Substitutions in a minibinder against mRNA-decapping enzyme subunit 1

The starting design is an 86-residue minibinder that lays its third and fourth helices against a largely helical surface of mRNA-decapping enzyme subunit 1 from Schizosaccharomyces pombe.

Target sequence: MEDENILRNAVNLQVLKFHYPEIESIIDIASHVAVYQFDVGSQKWLKTSIEGTFFLVKDQRARVGYVILNRNSPENLYLFINHPSNVHLVDRYLIHRTENQHVVGLWMFDPNDMSRIFNIVKESLLR

Starting design: EPFFKRYRRRRAEFTIGVLVDELEDAVSKLEAAVAAGSPDAEIEAIIRDVLRILFAILAQLDQDDRRTLRRIARLLNRFQRLFDRL

Predicted starting complex, target first:
Amino acid sequence: MEDENILRNAVNLQVLKFHYPEIESIIDIASHVAVYQFDVGSQKWLKTSIEGTFFLVKDQRARVGYVILNRNSPENLYLFINHPSNVHLVDRYLIHRTENQHVVGLWMFDPNDMSRIFNIVKESLLR
Amino acid sequence: EPFFKRYRRRRAEFTIGVLVDELEDAVSKLEAAVAAGSPDAEIEAIIRDVLRILFAILAQLDQDDRRTLRRIARLLNRFQRLFDRL
Repeated sequence: MEDENILRNAVNLQVLKFHYPEIESIIDIASHVAVYQFDVGSQKWLKTSIEGTFFLVKDQRARVGYVILNRNSPENLYLFINHPSNVHLVDRYLIHRTENQHVVGLWMFDPNDMSRIFNIVKESLLR
Repeated sequence: EPFFKRYRRRRAEFTIGVLVDELEDAVSKLEAAVAAGSPDAEIEAIIRDVLRILFAILAQLDQDDRRTLRRIARLLNRFQRLFDRL
């Protein structure tokens, strides 16, 4: 059990670094997340095409961010979370206001992942 | 083809076992191309294919057994050795 998790983490990190060599470590994983974007014009959450495994990561410059590996196409998502005030829990969404002022809604299929990831993000950004 | 049919077919064809078999084929192809001194463009195309397969594996790699993980790790080590030489 522990050996499998260590090996899985090493495999995940090695593969991520081929595409994002600046990633230093994986902080946590959510196995299934769907990405929504809030559309100001319609005042609705619009589902994006991005859905897959969520990796909370830290890069070599100590920046906190996340990678979502898309199960539907090669188009992945890598975004930074710059400040704890940029993330919120609202209903079933982990909401992230990006530096471009877009509002991303992360819908985590396991609701326990939502609260766990939120708390870890807050803790990671305090350090 | 309708989008729904392509989506269903892609899901059925991309079980973790199939993806790992495809990874092994691509890594073996890369090893052969490097040994043969193939043109850079051919080697780069194979590398892109390996990386595409690896990302597809990671997108689904959350519940697989220890044997599958070890097979992936061995293939990653083979790929890394080639990648570092290039």

From binder helix 3, Leu51, Leu54, Phe55 and Leu58 cover a patch that includes target Val15, Phe18 and Leu69, while Ala59 meets target Arg71. From helix 4, Arg66 pairs with target Glu4, and binder Leu69 rests on target Leu7 and Arg8. Further along, Leu76, Phe79, Gln80 and Phe83 gather around target Phe18.

Nothing here is measured: the structures are predicted, and each effect reflects a score computed for the modelled interface.

1. What happens when the binder takes L61Q and D62S in a loop, together with L76M in helix 4? Prediction: the mutant scores below the starting design, which stays in place. Gln61 and the backbone of Ser62 gain hydrogen bonds to target Arg8. Met76 keeps the leucine's contacts with target Val11, Gln14 and Val15 but misses Phe18, and helix 3 loses a contact with target Leu69 and a hydrogen bond to Arg71. The losses may outweigh the gains, though no single substitution can be blamed.

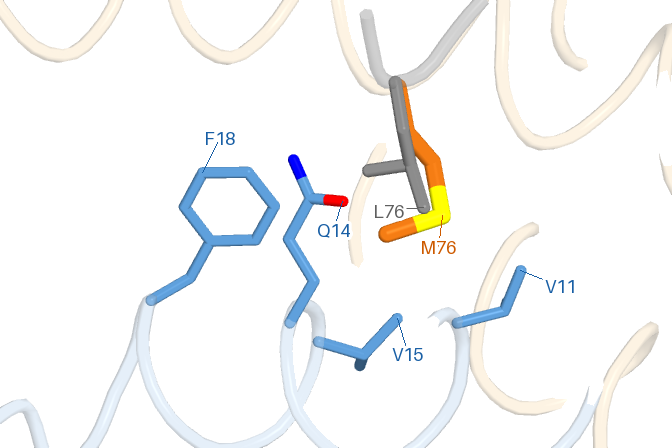
L76M beside target Val11, Gln14, Val15 and Phe18, with the old side chain gray, the new one orange and target residues blue. These views use one predicted model apiece and draw its polar contacts as dashes; only those that persist from model to model count as bonds in the text.

2. Does R70M, which removes a charge from helix 4, make a difference? Prediction: it is tolerated, scoring about level with the start, and is not kept. Arg70 only grazes target Leu7, whereas methionine settles against it. This extra nonpolar contact seems to be worth little.

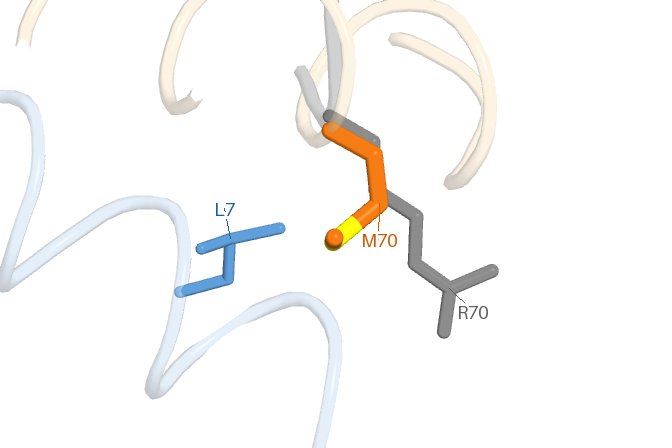
R70M next to target Leu7.

3. How does a polar side chain fare in helix 4, with L76Q? Prediction: the calculation favors it, and it becomes the best design so far. Leucine lies against target Val11, Gln14, Val15 and Phe18. Glutamine stays against Val11 and Gln14, and hydrogen bonds to Gln14 and the backbone of Val11. Elsewhere, binder Ala59 gains a backbone hydrogen bond with target Thr53. An amide plausibly suits this spot because it finds polar partners while keeping some of the packing.

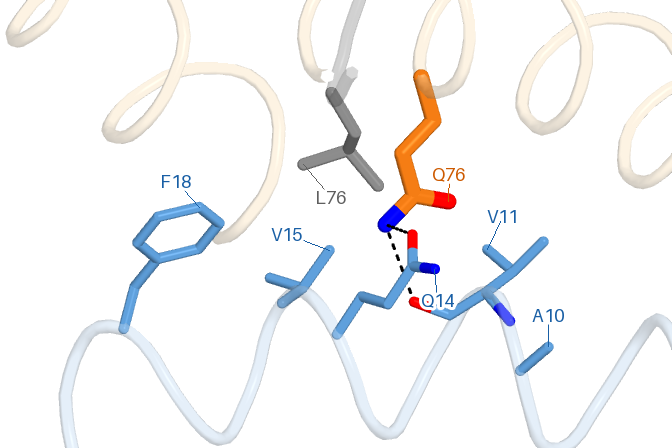
L76Q among target Ala10, Val11, Gln14, Val15 and Phe18.

4. Can R66K, one positive residue for another in helix 4, change anything? Prediction: the modelled interaction gets stronger, so Lys66 is carried forward with Gln76. Both arginine and lysine touch target Glu4 and form a salt bridge with it, and the mutant loses a bridge between binder Asp64 and target Arg8. The contacts do not explain the gain.

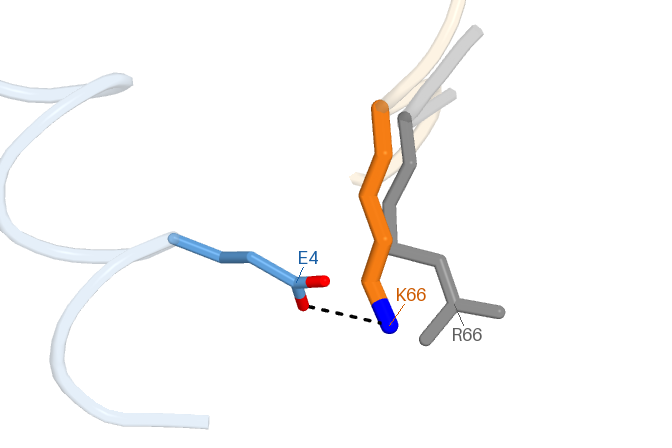
R66K next to target Glu4.

5. What if Q76G removes that position's side chain altogether? Prediction: the mutant is inferior by the score to the best design so far, and Gln76 stays. Glycine merely brushes target Gln14 and Phe18, giving up the glutamine's packing and its hydrogen bond to Val11. Those losses are a likely cause, perhaps along with glycine's tendency to loosen a helix.

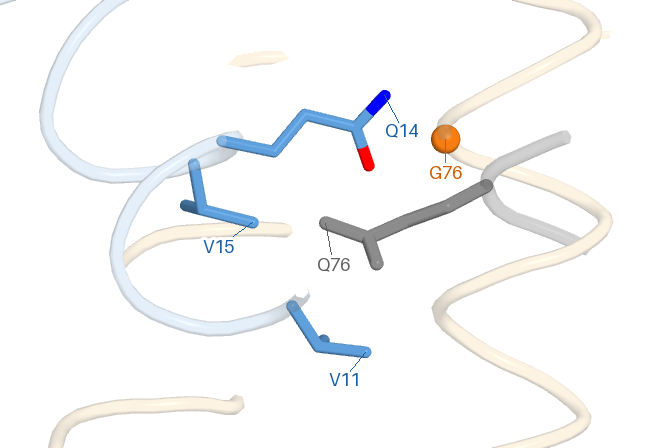
Q76G with target Val11, Gln14 and Val15.

6. How much does it matter if L58V shortens a nonpolar side chain in helix 3? Prediction: it is severely damaging, and Leu58 is retained. Leucine contacts target Asn12, Val15, Phe55 and Leu69, and its backbone hydrogen bonds to Thr53. The mutant cannot be placed reliably on the target, so its contacts are unknown. Valine may be too short to fill the site, and its branching near the backbone suits a helix less well.

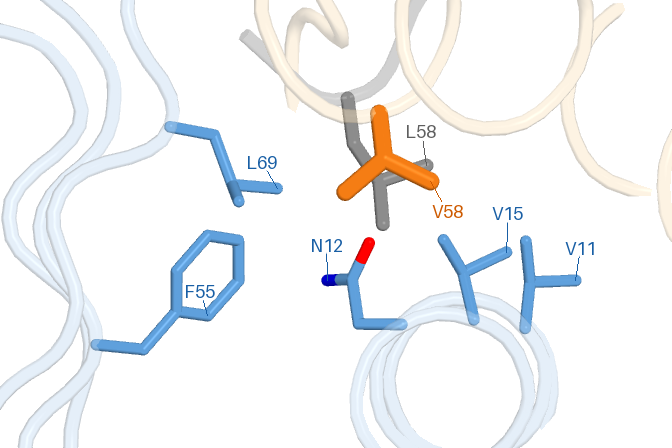
L58V with target Val11, Asn12, Val15, Phe55 and Leu69.

7. And what of a similar trim in helix 4, I72V? Prediction: the score hardly moves, and Ile72 remains. Valine nearly loses the isoleucine's contact with target Val11, and binder Leu69 and Gln76 also let go of that residue. New contacts elsewhere, such as binder Ala59 with target Asn70, may compensate.

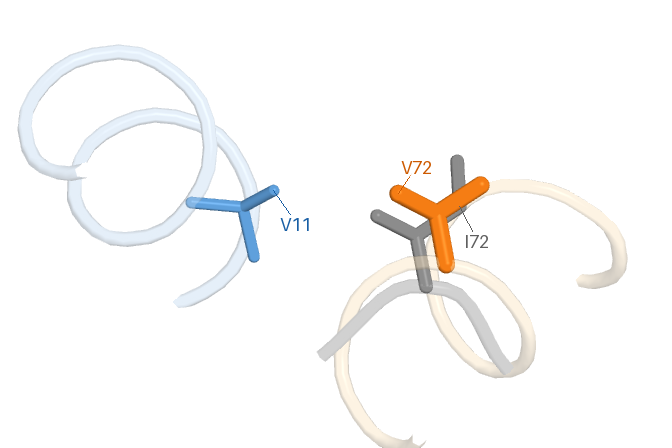
I72V next to target Val11.

8. What does an aromatic ring do late in helix 4, with Q80F? Prediction: it is neither favored nor disfavored, and is not adopted. In the best design so far, Gln80 only skims target Phe18, while phenylalanine lies against both Gln14 and Phe18. However, binder Gln76 loses its hydrogen bond to target Val11, and Ile72 its contact there, so gains and losses may cancel.

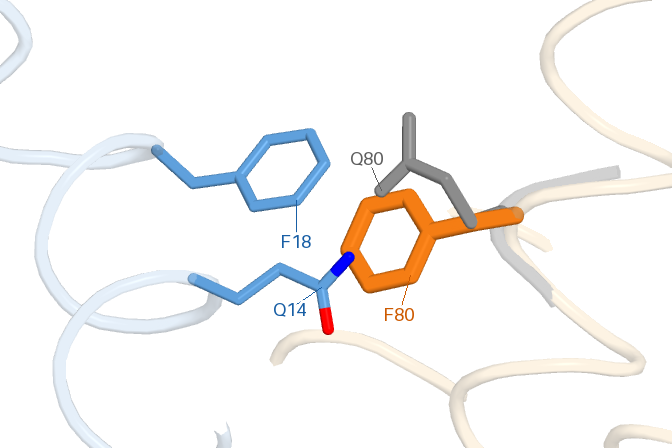
Q80F beside target Gln14 and Phe18.

9. Suppose L61N in the loop joins R70M and I72Y in helix 4: which way does the score go? Prediction: the mutant scores far below the best design so far and is dropped. Asn61 contacts target Thr53 more firmly than leucine does, Tyr72 still meets Val11, and Met70 gives up the salt bridge that Arg70 now makes with target Glu4. The backbone at binder Leu58 and Ala59 also loses its hydrogen bonds to target Thr53 and Arg71. A poorer seat for helix 3 may be the cause. R70M alone is neutral in the starting design, but its share here is unknown.

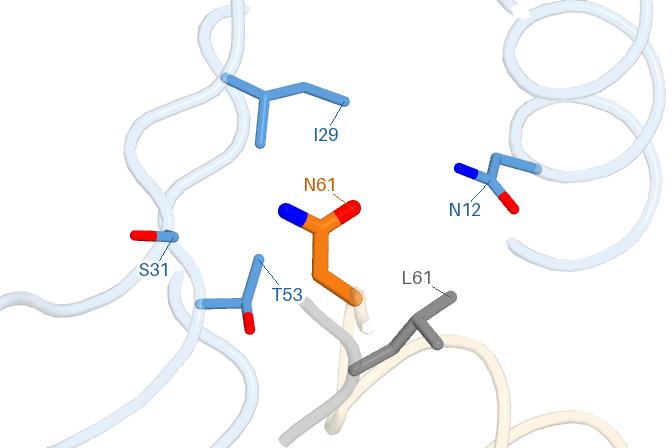
L61N with target Asn12, Ile29, Ser31 and Thr53.

10. What follows from L69P in binder helix 4? Prediction: the calculation strongly disfavors it, so leucine stays. Binder Leu69 rests on target Arg8 and Val11, whereas the proline mutant yields no trustworthy arrangement of the complex. Proline lacks the backbone hydrogen that a helix uses for bonding, so it probably distorts the helix as well as removing the leucine's packing.

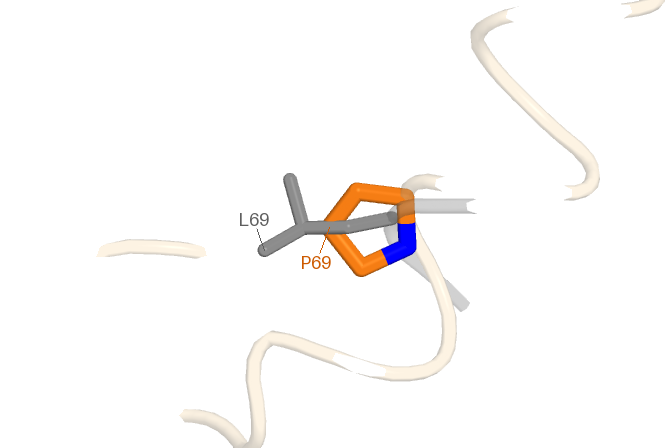
L69P, with the old binder superimposed on the new pose.

11. Does arginine to lysine matter at another helix 4 position, in R70K? Prediction: the modelled interaction is essentially unchanged, and Arg70 is kept. Lysine preserves the salt bridge to target Glu4 and adds contact with Leu7. As with methionine here, reaching Leu7 brings no evident benefit.

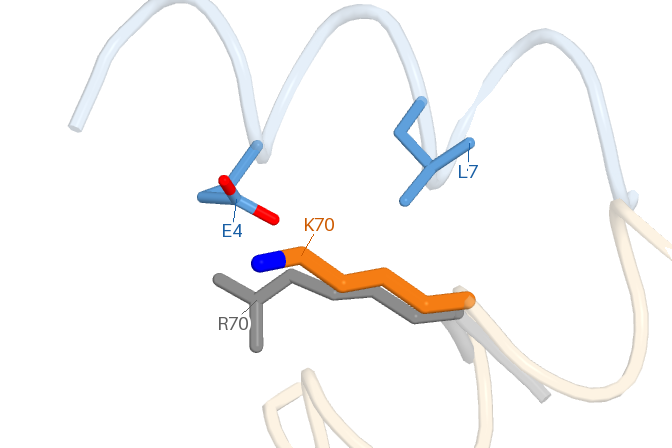
R70K beside target Glu4 and Leu7.

12. How does a larger ring, F83W, fare near the end of helix 4? Prediction: it is tolerated without advantage, and the best design so far stands. Either ring leans on target Phe18, which suggests that phenylalanine already supplies what this contact can offer.

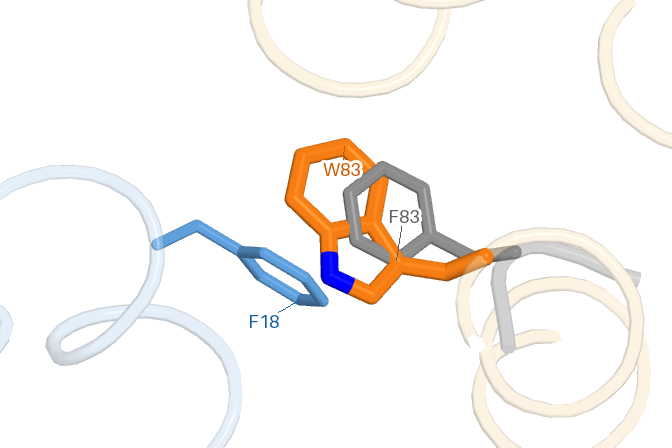
F83W next to target Phe18.

13. What comes of F4W in helix 1 combined with R52F and F55K in helix 3? Prediction: the mutant is far superior by the score, and all three substitutions are carried forward. The binder shifts on the target. Position 4 leaves target Phe109 for the loop residues Asn72, Ser73 and Pro74. Phe52 lies against target Arg71, Ser73 and Pro74, where arginine has no stable partner. Binder position 55 gives up target Val15, Leu16 and His19 but keeps Leu69, and its lysine hydrogen bonds to Asn76 and the backbone of Asn70 and Ser73. Rings against the loop and an amine among its oxygens plausibly outweigh the lost backbone bonds to target Thr53, though no substitution can be credited alone.

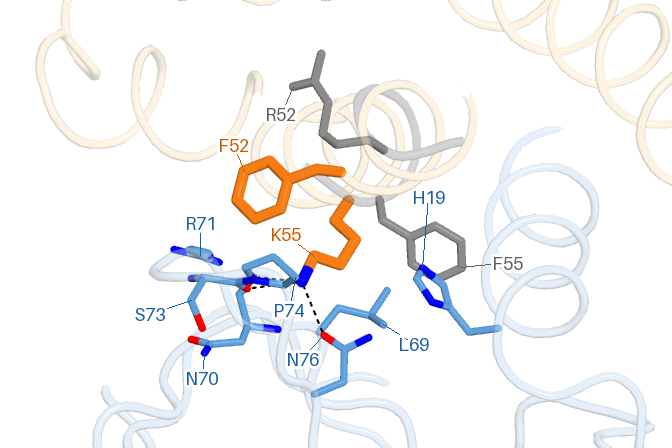
F55K and R52F with target His19, Leu69, Asn70, Arg71, Ser73, Pro74 and Asn76.

14. Where do L69Q, Q76W and N77Q, all in binder helix 4, take the design? Prediction: the modelled interaction gets much weaker than in the best design so far, and none is kept. Gln69 retains the leucine's contact with target Glu4 but loses Leu7 and Arg8. Trp76 reaches target Val15 but forfeits the hydrogen bond to Val11, and position 77 goes from a glancing touch on Gln14 to no lasting contact. Helix 3 also loses contacts with target Val15, Phe18 and His19. Lost packing at 69 and added bulk at 76 are both plausible causes, and this mutant cannot separate them.

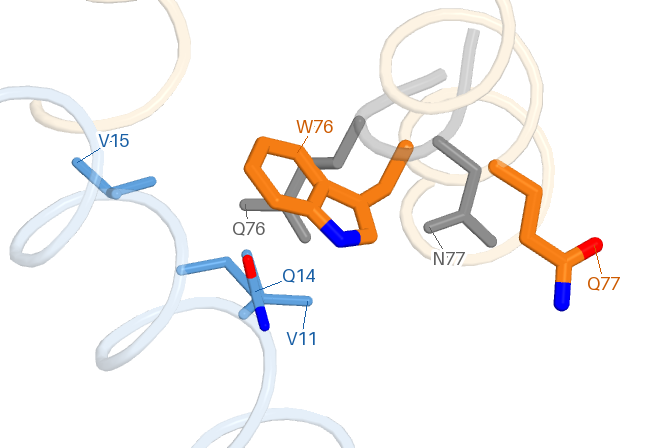
Q76W and N77Q with target Val11, Gln14 and Val15.

The best design overall is mutant 13, which carries F4W, R52F, F55K, R66K and L76Q. It scores far above the start, and its interface is predicted with confidence.

Final design: EPFWKRYRRRRAEFTIGVLVDELEDAVSKLEAAVAAGSPDAEIEAIIRDVLFILKAILAQLDQDDKRTLRRIARLQNRFQRLFDRL

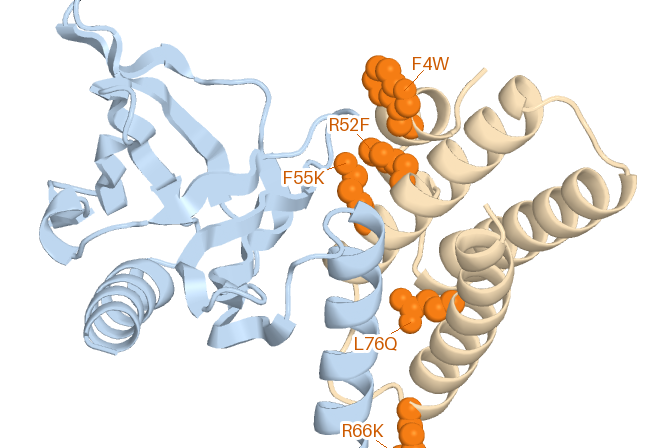
The whole final complex, with the target pale blue, the binder pale orange and side chains that differ from the start as orange spheres.

The predictions favor a binder that covers the target's helical face, from Leu7 to Phe18, with mostly nonpolar side chains. Leucines at binder positions 58 and 69 appear central, while Leu51, Leu54, Phe79 and Phe83 surround target Phe18. Polar residues are favored at particular spots: glutamine at 76, within reach of the target Val11 backbone, and lysine over arginine at 66, beside target Glu4. For the target stretch from Asn70 to Asn76, the calculation prefers aromatic rings at binder positions 4 and 52 with lysine at 55, taken as a set.

The single substitutions tried at binder positions 70, 72, 80 and 83 change little, even when they add contact. The predictions argue against valine at 58, proline at 69 and glycine at 76. Less certainly, since these come only in combinations, they also argue against glutamine at 69, tyrosine at 72, methionine or tryptophan at 76, and polar replacements for Leu61.